Client: The target is NADP-dependent oxidoreductase domain-containing protein: MSTAERLHETDTVRILYGTAWKKERSARLTKLALGEGFRGIDTANQPKHYSESLVGAAVAEFLASGQGSRDDIFLQTKFTHVNGQSATDIPYDPNVPVAQQVDQSFNSSLEHLRTTYIDSYVLHGPSVGGPALGPKDWEVWRVMERLKKEGKVKSLGISNVPPKTLPFPLVAQYYK

The starting minibinder is: MRRWDDPNGTEEDDERVIRFMLRLYRPLSRHLSRFGGPTLALNLDGDPDDGERTLSVTLTFPDPRDRRRFWRWLLRDLFR

A model of the two together, with the target as the first chain:
Amino acid sequence: MSTAERLHETDTVRILYGTAWKKERSARLTKLALGEGFRGIDTANQPKHYSESLVGAAVAEFLASGQGSRDDIFLQTKFTHVNGQSATDIPYDPNVPVAQQVDQSFNSSLEHLRTTYIDSYVLHGPSVGGPALGPKDWEVWRVMERLKKEGKVKSLGISNVPPKTLPFPLVAQYYK
Amino acid sequence: MRRWDDPNGTEEDDERVIRFMLRLYRPLSRHLSRFGGPTLALNLDGDPDDGERTLSVTLTFPDPRDRRRFWRWLLRDLFR
């Protein structure tokens, strides 16, 4: 099998279970998703919308059960600028330089997720909105690149905003 | 507005939703792999304070050329 064929085989889509808005149910729902066969989990270090530590607890329980190894799990998490955080619940010191904020947020994510590395680390939307990256976004990205070079992150990404959502009744109607 | 997260029936509903998401995985994976193998995050939920349930789809493309090709395909082929 050629190198090109091996690379093509590794370009398959990874489907992740999204954990936003799950709050106190985050551990149970993540455990259910892993039990049903999800092997990709998407979270963020953004307490406003995510319970990253509860996701980490569920992953740790799954690994301890022997149903899989860390290599079988694709963990995606995100850095979120101060403007995407709740003022009373920021998971890093907002008064230090942005580069330091990223390092603090990343180390917090490793602790929450109980892992030494992240499969995909994502900049959770630009700092000022819109499609272009500003100076603070480039500062964040450079730290993310360093984390990847150090072997702590396998891939990088950026998320602008999730697509417009569909109501659950539409999904339930389609199911039935 | 009825809340979808009723504790009395929630676990069966959650499992059904999760299985539905997994059934989307196989056909989506096959179609999306030609766009550089993006990550696809599916989230069926919303802000519980709003009482609405939503399906959020997040795609992450390592190469912006693949993102542009995906957009052309989505607007032309998926919505026909």

Consultant: All structures and binding changes here are computational predictions, unconfirmed by measurement.

Client: What does I18V+P38M do? The binder's helical Ile18 touches target Leu32, Ala33, Glu36 and Phe38, while its loop Pro38 hydrogen-bonds to the target's Arg14 backbone.

Consultant: Predicted binding is unchanged, so the starting sequence remains the working design. The binder shifts, but both positions keep their contacts, which may explain the tolerance. Val18 adds target Tyr17, and Met38 adds target Val13.

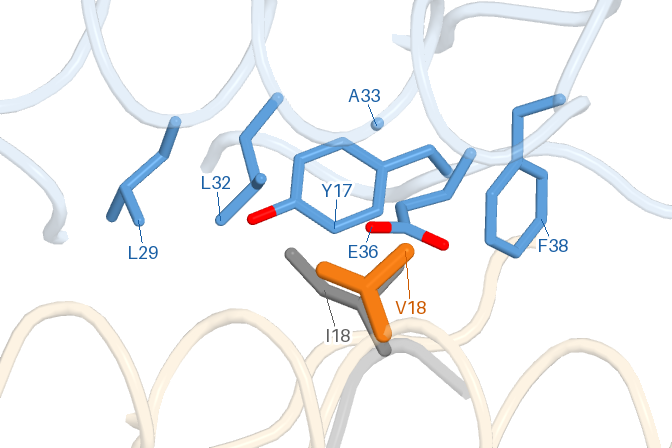
I18V beside target Tyr17, Leu32 and Phe38, with the old side chain gray, the new one orange and target residues blue. The close-ups each come from a single predicted structure, whose polar contacts are dashed; only those that persist from model to model count as bonds in the text.

Client: And T39V+L40M, in the binder's first strand? Thr39 contacts target Arg14, Leu16, Phe74 and Gln76; Leu40 touches target Ile15 and pairs with the Arg14 and Leu16 backbone.

Consultant: Predicted affinity holds steady, and neither replacement is kept. Val39 retains only target Leu16, but Met40 preserves its predecessor's contacts. Backbone pairing probably matters more than threonine's hydrogen bond to target Gln76.

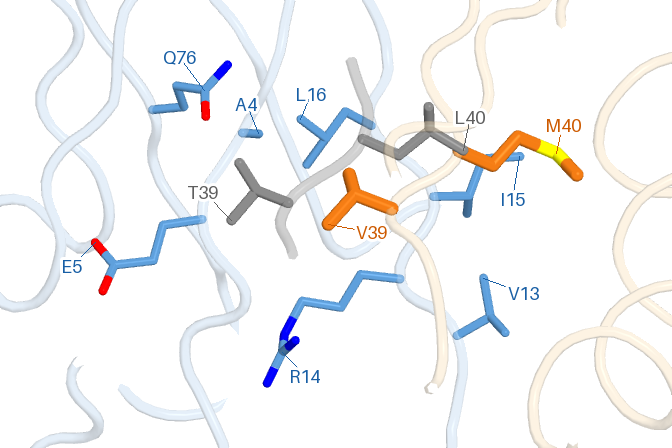
T39V+L40M near target Arg14, Ile15, Leu16 and Gln76.

Client: What about I18Q+L55M? Binder Ile18 lies against the target helix, and Leu55, in the second strand, has no consistent target contact.

Consultant: Predicted affinity falls, and the candidate is dropped. Its placement is too uncertain to assign contacts, though polar glutamine may suit that largely hydrophobic patch poorly.

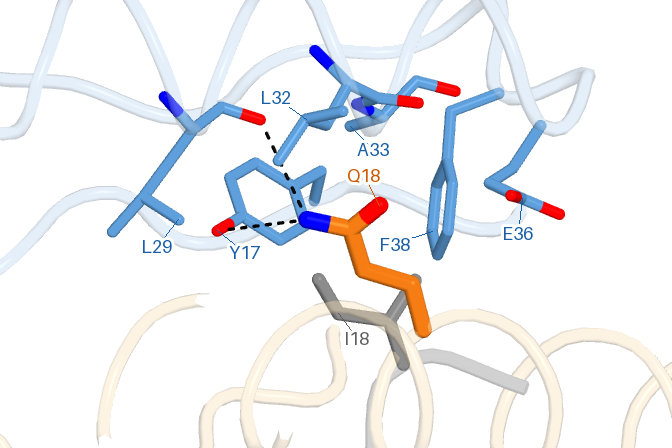
I18Q with target Leu32, Ala33 and Phe38.

Client: How does S29A+D47E fare? The binder's helical Ser29 grazes target Val13, and its loop Asp47 rests on target Trp21.

Consultant: There is no appreciable predicted change, so the working design stands. Ala29 sits closer against target Val13, while Glu47 only brushes target Trp21 and Lys23. These effects may offset each other.

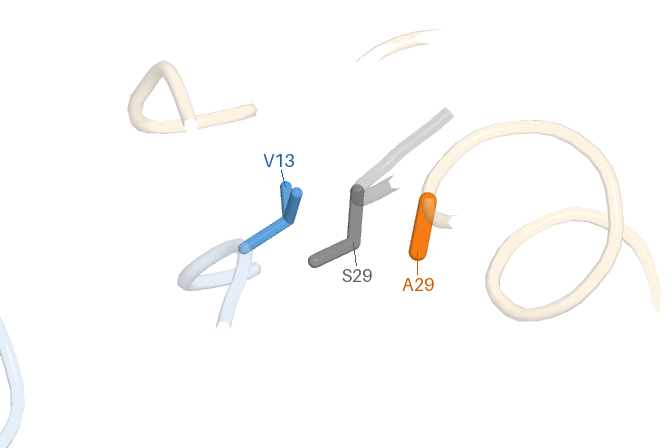
S29A beside target Val13.

Client: Take A41V+D45E, in the first strand. Binder Ala41 touches target Leu16 and Asp42, and Asp45 forms a salt bridge with target Lys22.

Consultant: Predicted binding is improved, making this the working design. Val41 keeps both neighbors, while Glu45 leaves target Lys22 for Trp21. Valine favors strands and may fill the space better, though either replacement could be responsible.

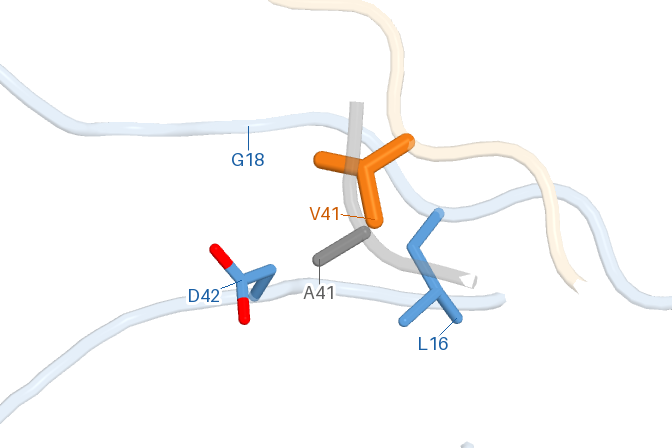
A41V with target Leu16, Gly18 and Asp42.

Client: What of T54E+F61L? Neither binder residue, Thr54 in the second strand or Phe61 in a loop, steadily touches the target.

Consultant: The result is a predicted loss, and both are discarded. With no reliable model of the complex, contacts cannot explain it; the binder's own fold might be disturbed.

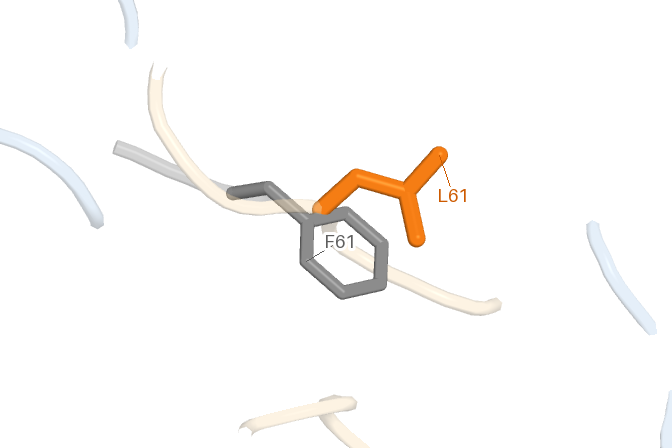
F61L, with the variant overlaid on the earlier design's pose and no target residue close enough to draw.

Client: And E15L+I18F in the helix? Binder Glu15 touches target Leu32, and Ile18 now meets target Tyr17 alongside its original partners.

Consultant: Predicted affinity decreases, so the working design stays. Leu15 adds target Glu36 and Phe18 adds target Leu29, yet touching more need not mean fitting better. The ring may crowd the site, or the lost glutamate may matter.

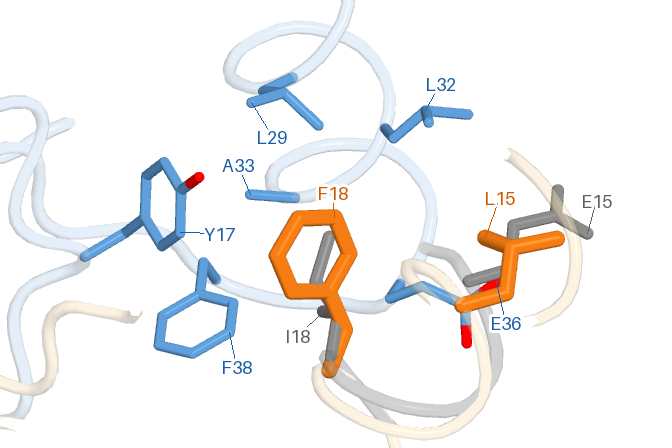
E15L+I18F against target Leu29, Leu32, Glu36 and Phe38.

Client: What happens with D5L+P62A? Both are binder loop residues without stable target contacts.

Consultant: Predicted affinity rises, and both carry forward. The binder repositions, but Leu5 still has no steady partner and Ala62 merely skims target Gln173, so direct contacts hardly explain the gain.

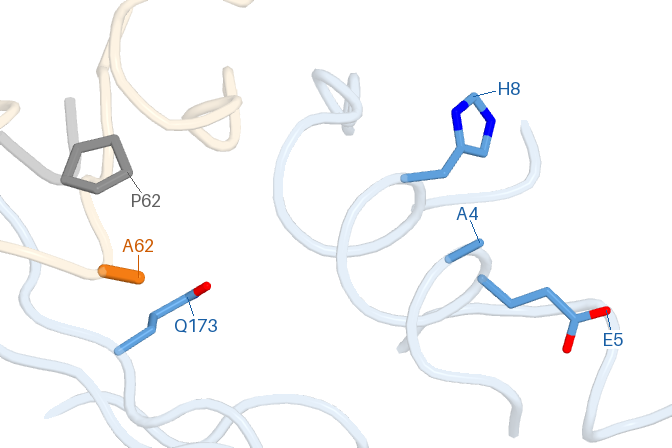
P62A near target His8 and Gln173.

Client: Consider Y25A+L42I. The binder's helical Tyr25 hydrogen-bonds to the target's Val13 backbone, and its strand Leu42 pairs with target Leu16 and Gly18. Both touch target Ile15.

Consultant: This gives a predicted gain and becomes the working design. Ala25 retains target Ile15, while Ile42 keeps the pairing and trades Ile15 for Phe38. Binder Ser29 reaches target Ile15, and Asp47 forms a salt bridge with target Lys23. Removing the bulky ring may let the helix settle differently.

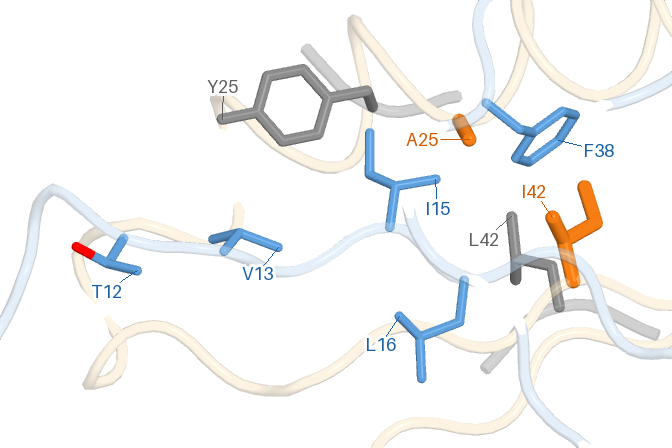
Y25A+L42I around target Val13, Ile15 and Phe38.

Client: How about R26Y+S33L in the helix? Binder Arg26 lightly touches target Ile15 and Gly37, and Ser33 skims target Asp11 and Val13.

Consultant: Predicted affinity falls sharply, and neither is retained. Tyr26 leans on target Ile15, Leu33 only grazes target Asp11, and binder Ile42 loses target Phe38. Hydrophobic bulk here may disturb the neighboring packing.

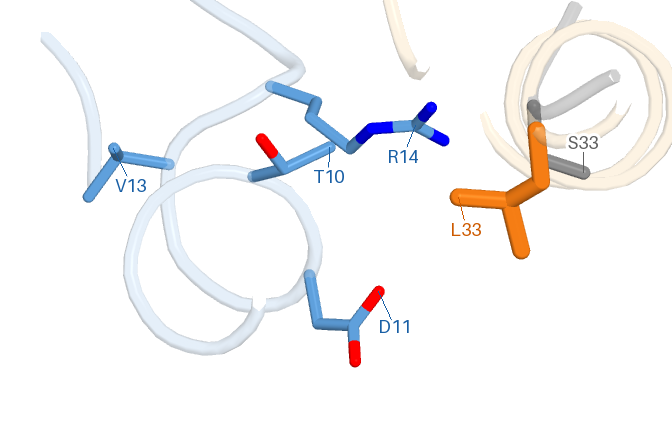
S33L near target Asp11 and Val13.

Client: And R19M+S29G, also helical? Binder Arg19 forms a salt bridge with target Glu36, while Ser29 contacts target Val13 and Ile15.

Consultant: Predicted binding is reduced, so the candidate is set aside. Neutral Met19 cannot make the salt bridge, and Gly29 loses target Ile15. Glycine also tends to destabilize helices, unlike the alanine tolerated earlier, so either replacement could contribute.

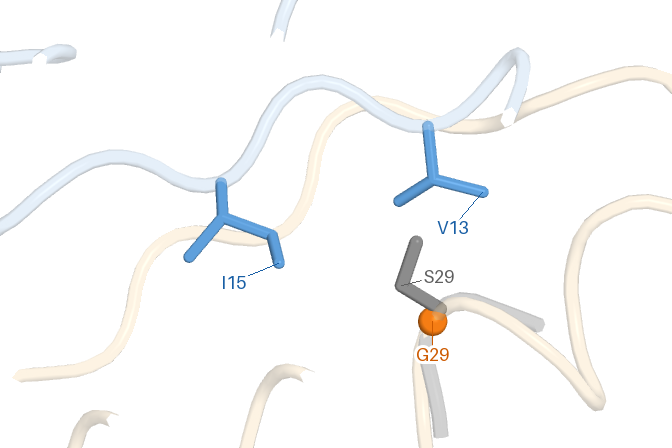
S29G beside target Val13 and Ile15.

Client: What does L40Q+I42V+L44F do? These binder strand residues make backbone hydrogen bonds: Leu40 to target Arg14 and Leu16, Ile42 to Leu16 and Gly18, and Leu44 to Lys22. Ile42 also touches target Phe38.

Consultant: A predicted loss leaves the working design as it is. Those hydrogen bonds survive, but Val42 no longer reaches target Phe38, and binder Asp47 loses its salt bridge. Pairing alone seems insufficient without suitable hydrophobic side chains.

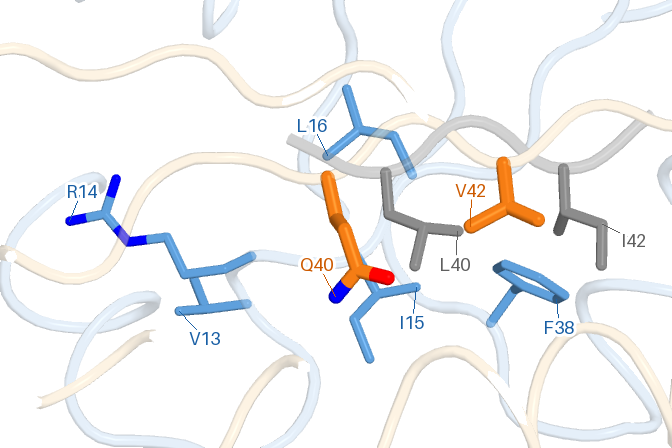
L40Q+I42V near target Ile15, Leu16 and Phe38.

Client: What about W4Y+L44F+S56I? Binder Leu44 has that backbone bond to target Lys22; loop Trp4 and second-strand Ser56 lack steady partners.

Consultant: Predicted affinity increases, and all three join the working design. Tyr4 hydrogen-bonds to target Tyr17 and lies against Lys22, while binder Leu5 engages target Lys22 and Arg25. Phe44 keeps the backbone bond, and Ile56 brushes target Pro169. Anchoring the N-terminal loop plausibly helps, though no replacement is isolated.

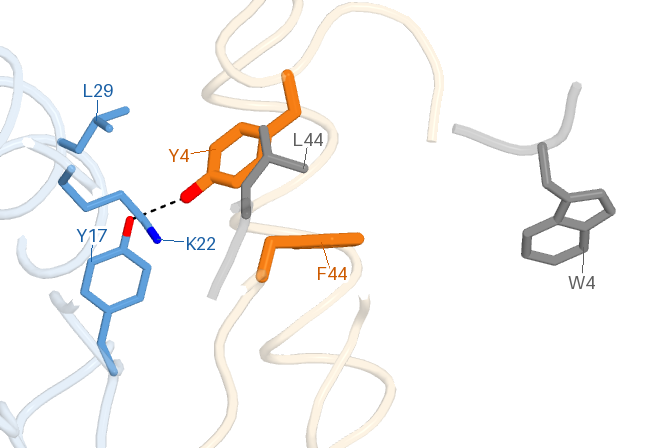
W4Y+L44F with target Tyr17, Lys22 and Leu29.

Client: And E15D+L32F in the helix? Binder Glu15 touches target Leu32 near the like-charged Glu36; the binder's own Leu32 now has no steady partner.

Consultant: The predicted loss is large, and both are rejected. Asp15 still touches target Leu32, and Phe32 grazes target Val13. Binder Tyr4 loses its hydrogen bond and Leu5 its contacts, suggesting a loosened loop.

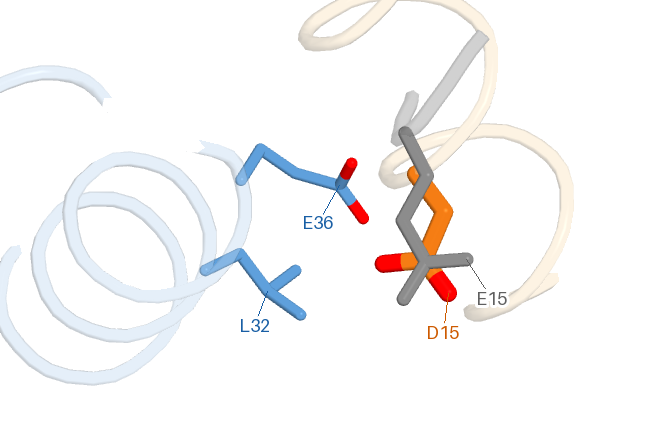
E15D beside target Leu32 and Glu36.

Client: How does E15D+I18V fare? Binder Glu15 rests on target Leu32, and Ile18 spans target Tyr17, Leu32, Ala33, Glu36 and Phe38.

Consultant: Predicted binding is greatly reduced, so neither is kept. Val18 misses target Tyr17 and Phe38, and the same loop contacts disappear. Valine was tolerated earlier, while both Asp15 candidates fare badly. That casts suspicion on aspartate, which is shorter and less helix-friendly, although it never appears alone.

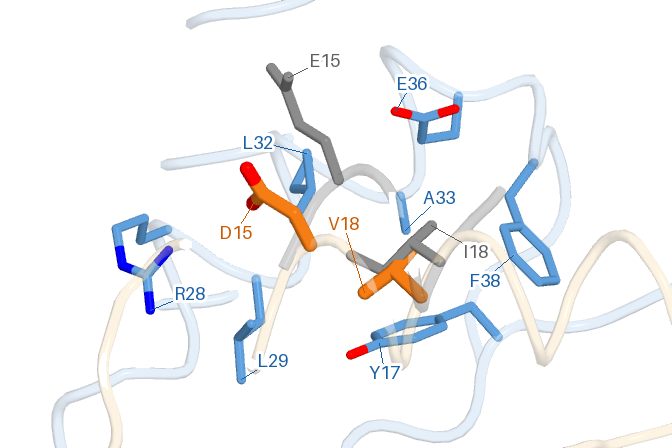
E15D+I18V with target Tyr17, Leu32, Glu36 and Phe38.

Client: Which design is best overall?

Consultant: The one carrying W4Y+D5L+Y25A+A41V+L42I+L44F+D45E+S56I+P62A has a large predicted gain over the start and a confidently modeled interface: MRRYLDPNGTEEDDERVIRFMLRLARPLSRHLSRFGGPTLVINFEGDPDDGERTLIVTLTFADPRDRRRFWRWLLRDLFR

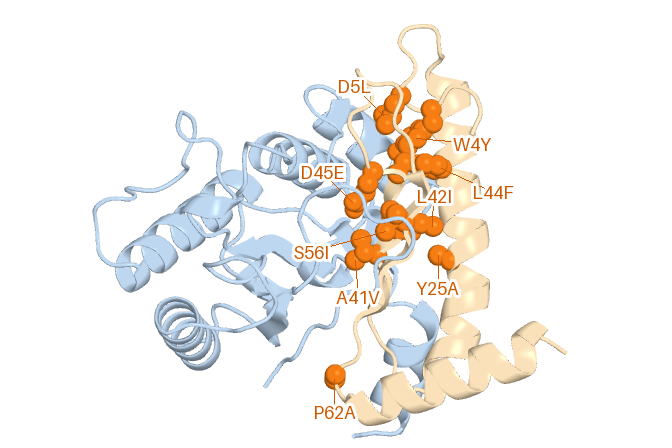
The final complex, with the target pale blue, the binder pale orange and side chains that differ from the start as orange spheres.

Client: What does this target want from a binder?

Consultant: The predictions favor a strand pairing with target Arg14, Leu16 and Gly18, carrying hydrophobic Leu40, Val41 and Ile42. Alongside it, they favor a helix with medium-sized, hydrophobic Ile18 against target Tyr17, Leu32 and Phe38, and small residues at binder positions 25 and 29 over target Ile15. Around this core, binder Asp14, Arg19 and Asp47 complement the charges of target Arg28, Glu36 and Lys23, while Tyr4 and Leu5 hold the loop against target Lys22.

Because replacements come in groups, the cautions are tentative. In the binder, the predictions favor keeping Glu15 and Arg19, and avoiding glutamine at 18 or 40, an aromatic ring at 18, glycine at 29, a smaller side chain at 42, and hydrophobic bulk at 26 and 33.